Student: Which surface of the target, a calcium-binding protein from an unclassified Acinetobacter, does this minibinder cover? Here are the starting sequences.

Target: MSTEFRSFIHNNDTHGANDTIFAGSGNDLIAAGAGNDQIHAGAGNDLISSGLGVDTVIYEVLDDTDATAGHDADIWIDFNLGHQNEGTSLADFDVIKFGEKFFDGLFDVNQTDIEKFIQIEADENNHVVLKVDRDGDGEKFTSTALLVLESQQGLTLQQLLDLHQIIIA

Binder: SRKIYKLDFEKENLSEAEKEVKEKFEKFMEVYQKNRGGNSKKVREILRELEEVVDEILEKMQQ

Predicted starting complex, target first:
Amino acid sequence: MSTEFRSFIHNNDTHGANDTIFAGSGNDLIAAGAGNDQIHAGAGNDLISSGLGVDTVIYEVLDDTDATAGHDADIWIDFNLGHQNEGTSLADFDVIKFGEKFFDGLFDVNQTDIEKFIQIEADENNHVVLKVDRDGDGEKFTSTALLVLESQQGLTLQQLLDLHQIIIA
Amino acid sequence: SRKIYKLDFEKENLSEAEKEVKEKFEKFMEVYQKNRGGNSKKVREILRELEEVVDEILEKMQQ
């Protein structure tokens, strides 16, 4: 038991204000609680519980030389789809946001080639794995796991795009 | 109030509140590892319990 672990908690905010969480480096449990939160999980293999509300996990470039831009791989335990209604409202949907430089400026949201940059796969437990290739069909990076959506099965990239639950700035 | 609380579980001299968070975190990890499947009611229930304990910590820090 020598691995440092941190819990990252924000105060519950019933006033509708959005909170921003920066977890930093290390393998962290992020428990954002209620509210519409913006979560920068940072480096390391993080476990994310976004809680109730419309929550956004944000991937900025932390390390420009790395296939995950310095984030390694994370697990999002309770990601909600906008049409998911078992125990959640339709207003409680979550977002994955990529910063403007994450795909080396090569991505244009109106292009038909988004599948060169973002792929969806199922893992051995049928959890949804979001993979990224930061330069698409370039040779600098390869498709690499970034985020597991453990609450989801059978999800496609097109479904996330249609629901506006992936945002590329 | 809106600052992110980070708890180093390996630090010396954990407060009573910090020990309670550590205990709930360890229970959460045990339940989570047994029930990994994303949509487990047991995982959601223990998650809510952990969040409640941590919310109490944040309230105490504001005093």

Tutor: It covers a strand near the target's N-terminus, around F8 and I9, and a neighboring hydrophobic patch that includes L29, L47 and I77. The binder brings a strand and two helices to this surface. All the structures and outcomes we discuss are computed, and none has been checked by experiment.

Student: The first candidate is K6D. Binder K6 lies against target R6 and F8, close to that arginine's like charge, and hydrogen bonds to the backbone of A23. What does reversing its charge do?

Tutor: The substitution is predicted to be tolerated, and the starting design remains the incumbent. The aspartate touches only target I9, while binder D8 gains a salt bridge with target R6. Lost and gained contacts may roughly cancel.

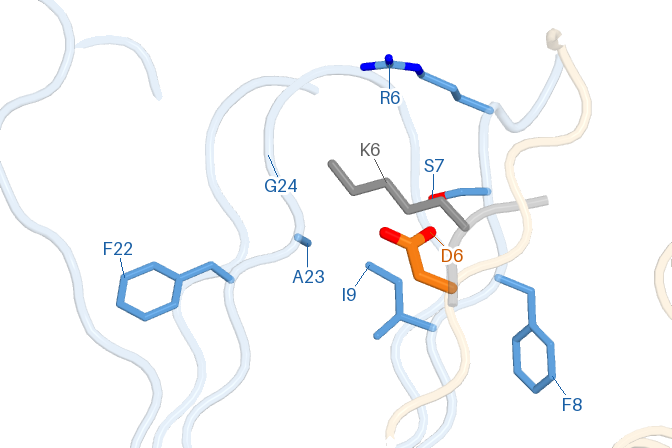
Binder K6D near target R6, F8, I9 and A23, with the old side chain gray, the new one orange and target residues blue. Here and below, any dashes link polar atoms that lie close in one sampled model; the discussion ignores those that don't recur across predictions.

Student: What about F25L? This phenylalanine in the binder's first helix rests on target F5 and L29.

Tutor: Predicted affinity is about the same, so F25 stays. Leucine reaches both partners, although the pose shifts, suggesting that an aromatic ring is not essential here.

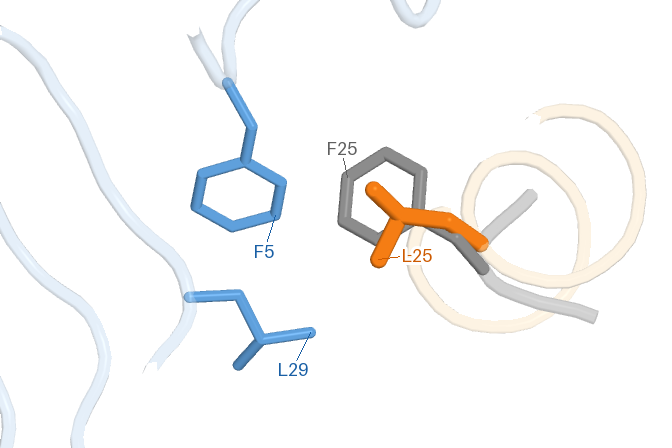
Binder F25L beside target F5 and L29.

Student: Its neighbor E26 has no consistent contact with the target. How does E26L fare?

Tutor: Predicted binding hardly changes, and the substitution is not kept. Leucine finds no lasting partner either, so its hydrophobic surface probably adds nothing.

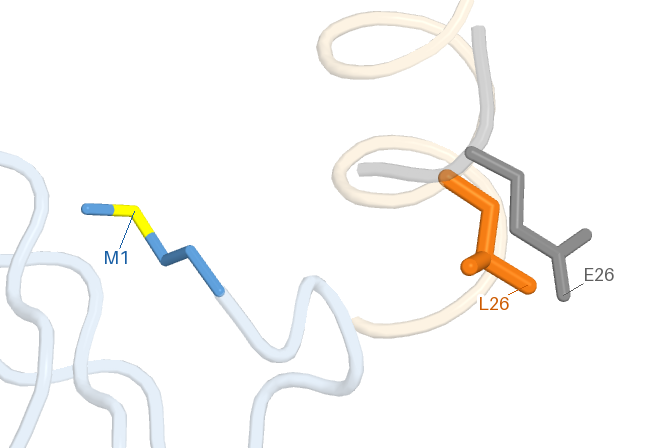
Binder E26L with target M1.

Student: In the binder's strand, Y5 only grazes target S7, F8 and I9. What happens with Y5F?

Tutor: Predicted binding is stronger, and this becomes the incumbent. The phenylalanine settles against target F8, and its backbone hydrogen bonds to that of H10, which binder V54 now touches too. Removing the hydroxyl may let the ring sit more snugly and the strands pair better.

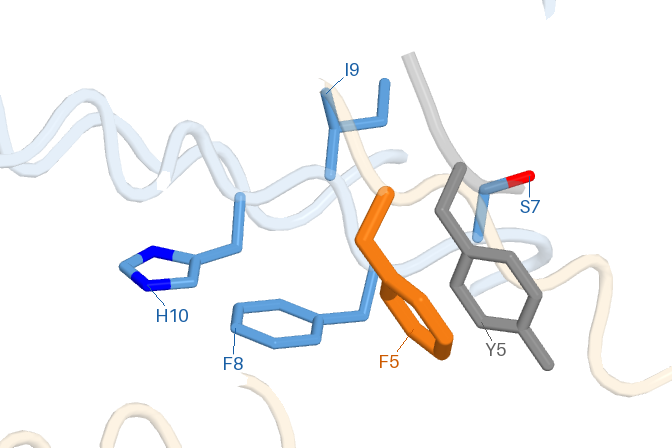
Binder Y5F alongside target S7, F8, I9 and H10.

Student: L50, in the binder's second helix, also contacts target F8. And L50W?

Tutor: That is predicted to be damaging, so L50 stays. Tryptophan only brushes target F8 and L29. Some contacts appear elsewhere, but binder F9, F28 and E51 lose theirs with target S7, L29 and A31, respectively. The bulky ring probably disturbs the fit.

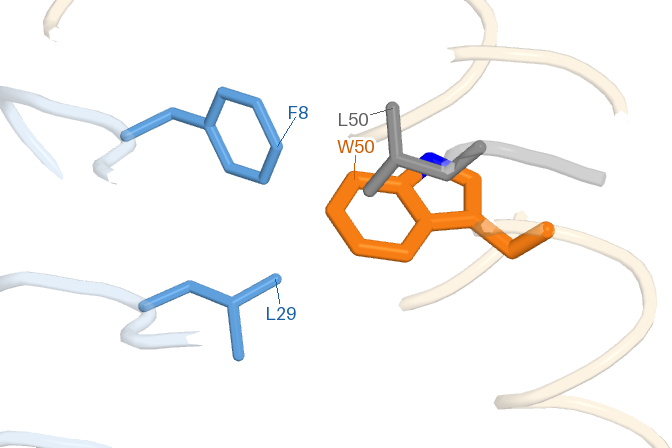
Binder L50W near target F8 and L29.

Student: Binder E10 sits in a loop near the like-charged target E4. What does E10Q do?

Tutor: It is predicted to be harmless, with no gain to carry forward. Glutamine removes the charge and hydrogen bonds to target R6, but such loop contacts may be worth little.

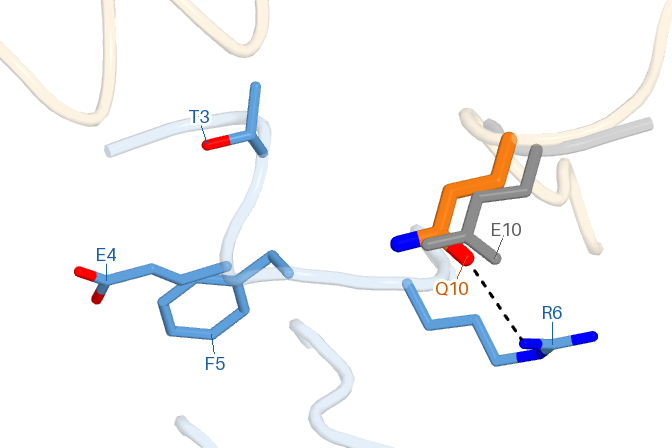
Binder E10Q near target E4 and R6.

Student: Binder F5 has its ring against target F8 and its backbone bonded to H10. What about F5N?

Tutor: Predicted affinity decreases, and the incumbent stands. Asparagine keeps the backbone bond but loses the contact with F8, which suggests that the nonpolar ring contributes beyond strand pairing.

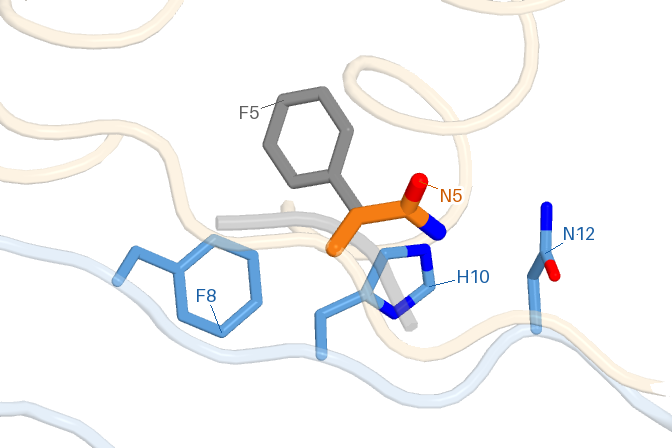
Binder F5N with target F8, H10 and N12.

Student: In the binder's first helix, F28 leans on target L29. How does F28V compare?

Tutor: It is predicted to weaken binding, so F28 stays. Valine scarcely reaches L29 and is probably too short to cover this hydrophobic patch.

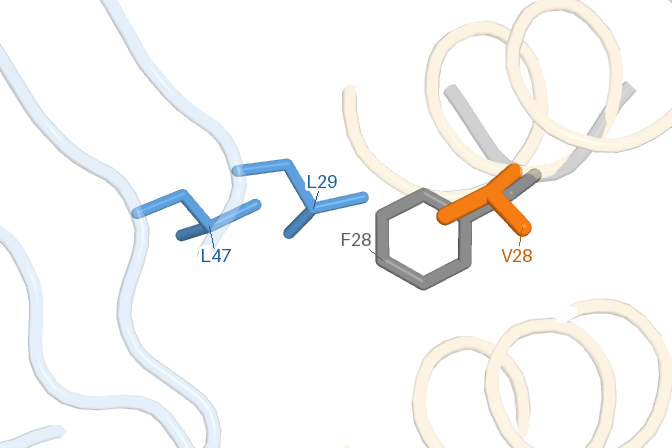
Binder F28V facing target L29 and L47.

Student: The next candidate combines K6R and I46A. Binder K6 now touches target S7 and I9 and hydrogen bonds to the A23 backbone, while I46, in the second helix, has no regular target contact.

Tutor: Together they are predicted to be advantageous, and both enter the incumbent. Arginine keeps the I9 contact and bonds to the backbones of both F22 and A23, as its several hydrogen-bond donors allow. A46 stays off the target. The extra bond is a plausible cause, but neither substitution can be credited alone.

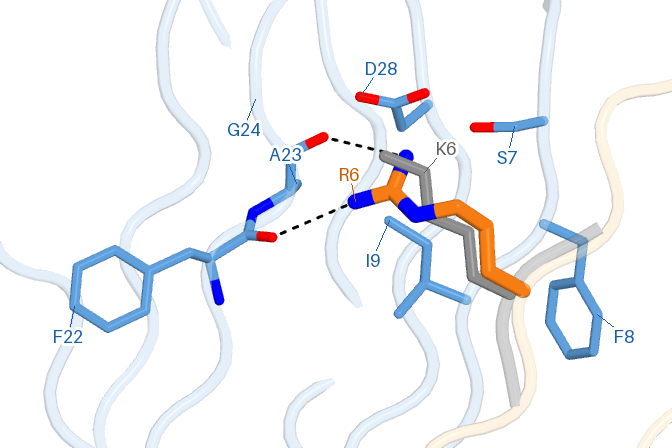
Binder K6R near target I9, F22 and A23.

Student: In this incumbent, binder E10 forms a salt bridge with target R6. What does E10R do?

Tutor: Predicted affinity is little changed, and E10 stays. The new arginine still lies against target R6 despite their like charges, so the salt bridge seems dispensable, perhaps because water screens charges here.

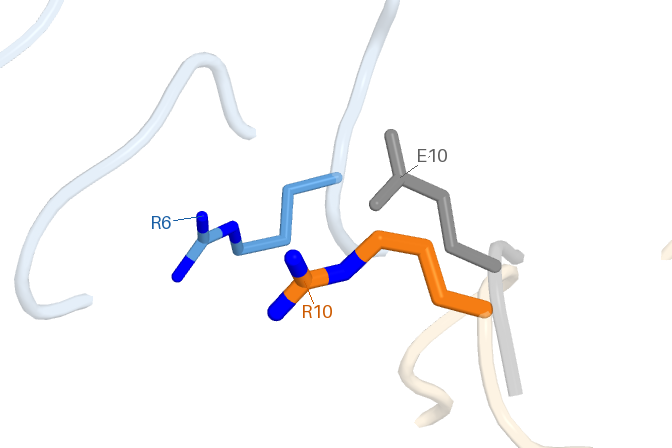
Binder E10R beside target R6.

Student: L7, in the binder's strand, makes a backbone hydrogen bond with the backbone of target F8. And L7R?

Tutor: This is predicted to be harmful and is dropped. The backbone bond survives and binder F25 gains a contact with F8, but binder F9 loses side-chain contact with target R6 and S7, as does D55 with target N12. A long, charged side chain may unsettle the surrounding packing.

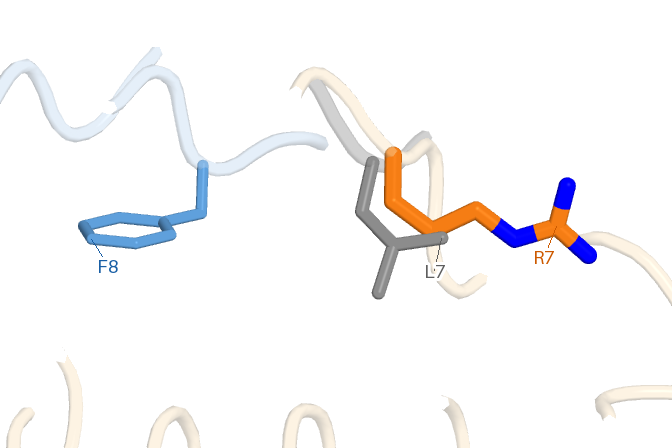
Binder L7R with target F8.

Student: What about L7F with E10K? Binder L7 has that backbone bond, and E10 its salt bridge to target R6.

Tutor: The pair is predicted to be tolerated, leaving the incumbent in place. F7 keeps the bond and takes up side-chain contact with target F8, while binder F5 shifts from F8 to N12. K10 touches target T3 and R6. One ring may be standing in for another, though the two substitutions' effects cannot be separated.

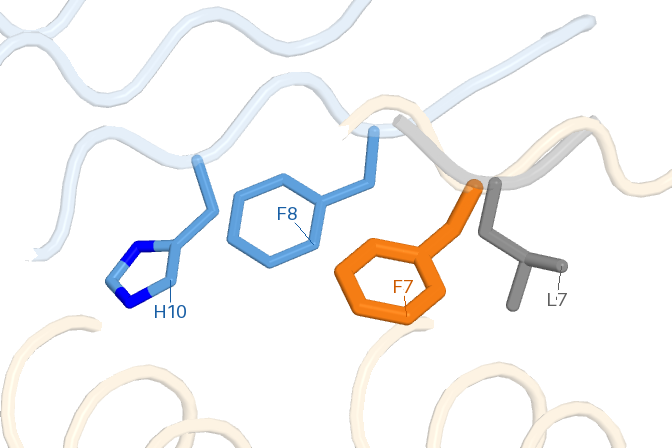
Binder L7F near target F8 and H10.

Student: Binder F9, in the loop after the strand, touches target R6, S7 and F8 and pairs with the R6 backbone. How does F9R fare?

Tutor: Predicted binding is about as strong as before, so it is not adopted. Arginine keeps its R6 contacts, forms a salt bridge with target E4 and hydrogen bonds to the backbone of target F5. These polar gains may offset the lost contacts with S7 and F8.

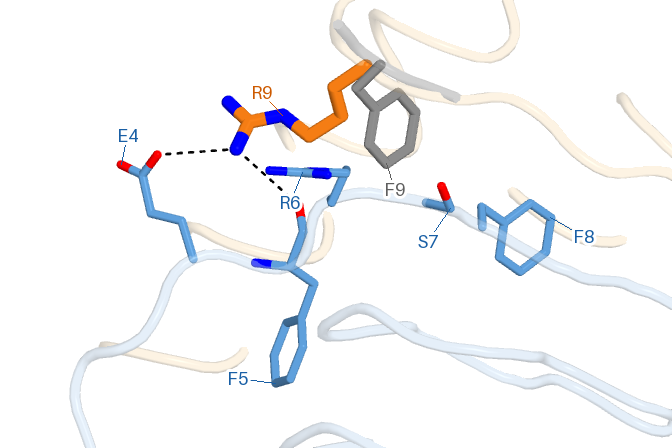
Binder F9R among target E4, F5, R6, S7 and F8.

Student: Now K3L with G37E, both in binder loops. K3 pairs with target N12 through their backbones, and G37 skims target H127, E150 and S151.

Tutor: Predicted affinity holds roughly level, and neither is kept. L3 makes the same backbone bond, which needs no particular side chain, and E37 only skims H127 and E150.

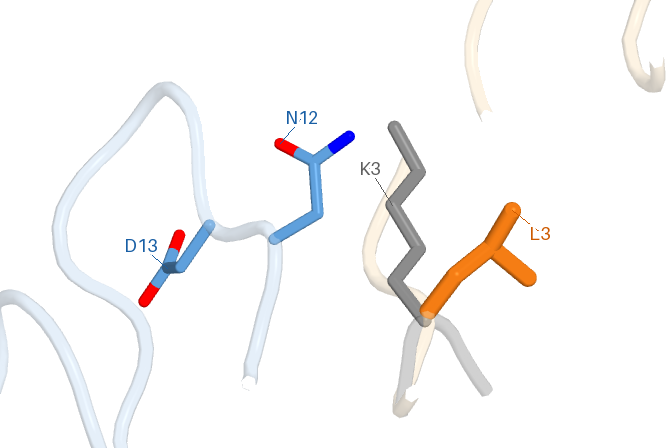
Binder K3L beside target N12 and D13.

Student: And I4S with Y32W? I4, in the binder's strand, lightly touches target I9, H10, N11, T20 and I21. Y32, in the first helix, lies against target L47, I77 and E150 and hydrogen bonds to E150.

Tutor: The combination is predicted to be harmless but no improvement, so the incumbent stands. S4 grazes target H10 and N11. W32 keeps the tyrosine's contacts, including the hydrogen bond, and adds target I75. Both rings pair a hydrophobic face with a donor, which seems to suit this spot.

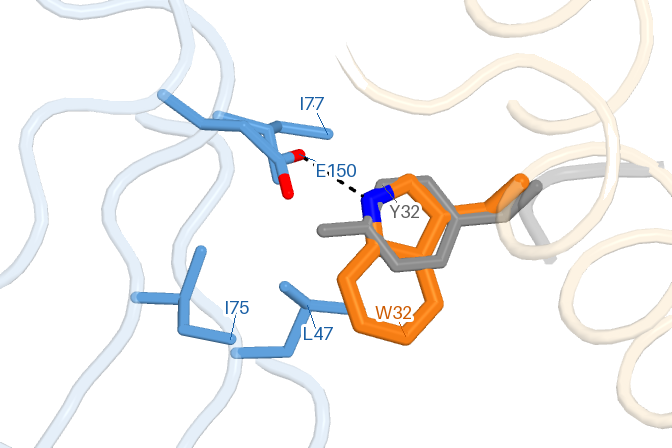
Binder Y32W with target L47, I75, I77 and E150.

Student: What does F9L do? Binder F9 still touches target R6, S7 and F8, with its backbone bond to R6.

Tutor: It is predicted to strengthen binding and joins the incumbent. Leucine keeps all those contacts and adds target F5. Its branched shape may fit between target F5 and F8 better than a flat ring does.

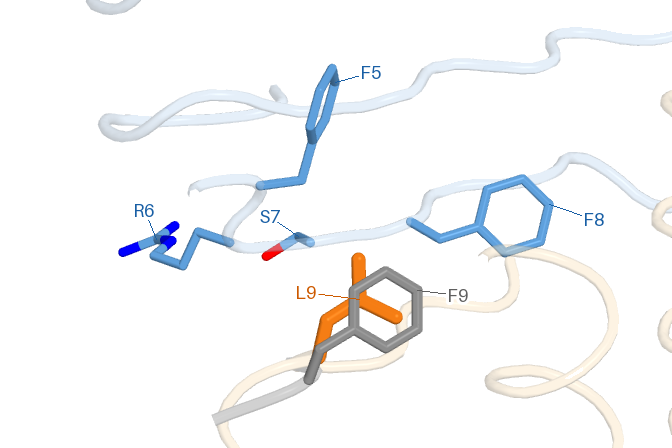
Binder F9L among target F5, R6, S7 and F8.

Student: Binder R6 touches target I9 and hydrogen bonds to the F22 and A23 backbones. What about R6L?

Tutor: Predicted binding is weaker, so arginine stays. Leucine keeps I9 but cannot make those bonds, and binder L9 loses touch with target F8. The bonds probably help anchor the strand. Aspartate also lacked them without a penalty, but that was against lysine in an earlier design, with a new salt bridge nearby.

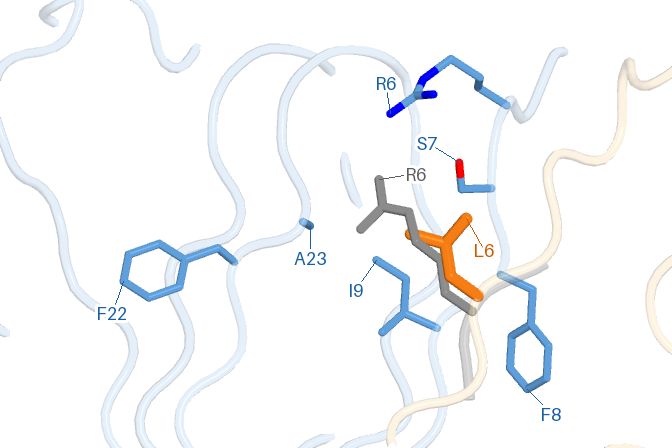
Binder R6L near target I9, F22 and A23.

Student: V54, in the binder's second helix, contacts target F8 and H10. How does V54A fare?

Tutor: Predicted affinity increases, making this the incumbent. Alanine keeps F8 and gives up H10. The contacts alone do not explain the gain, though a smaller side chain may let the helix settle more comfortably.

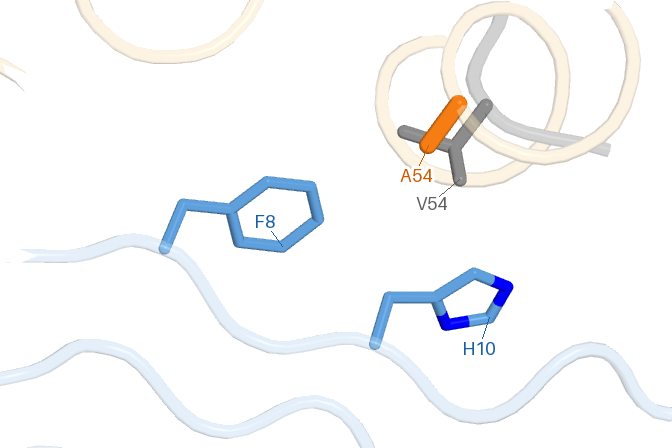
Binder V54A facing target F8 and H10.

Student: Which design is best overall?

Tutor: This one, carrying Y5F, K6R, F9L, I46A and V54A. Its modelled interface is confident, and its predicted binding is far stronger than the starting design's.

Final binder: SRKIFRLDLEKENLSEAEKEVKEKFEKFMEVYQKNRGGNSKKVREALRELEEVADEILEKMQQ

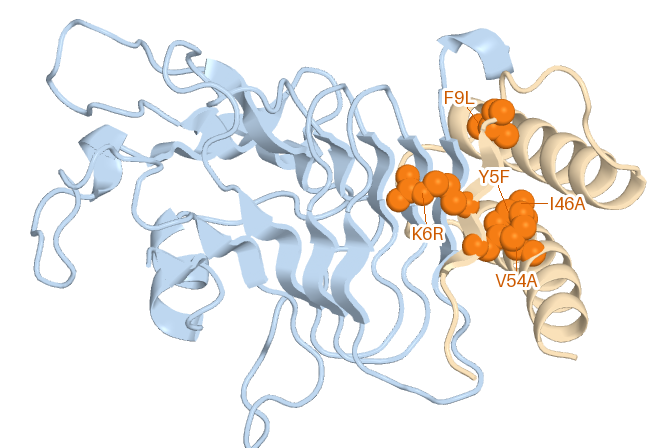
The final complex, with the target pale blue, the binder pale orange and side chains that differ from the start as orange spheres.

Student: So what does this target want from a binder?

Tutor: The predictions favor a strand whose backbone, at binder positions 3, 5, 7 and 9, pairs with target N12, H10, F8 and R6. Around target F8 they favor well-fitted nonpolar side chains: phenylalanine at binder position 5, leucine at 9 and 50, and a small alanine at 54. Arginine is favored at binder position 6, where it reaches the target's F22 and A23 backbones.

Over target F5, L29 and L47, they favor a hydrophobic helix face, with phenylalanine or leucine at binder position 25 and phenylalanine at 28. An aromatic donor at 32 covers target I77 and bonds to E150, while charge at binder position 10 seems to matter little. The predictions argue against asparagine at binder position 5, leucine at 6, arginine at 7, shrinking 28 to valine and crowding 50 with tryptophan.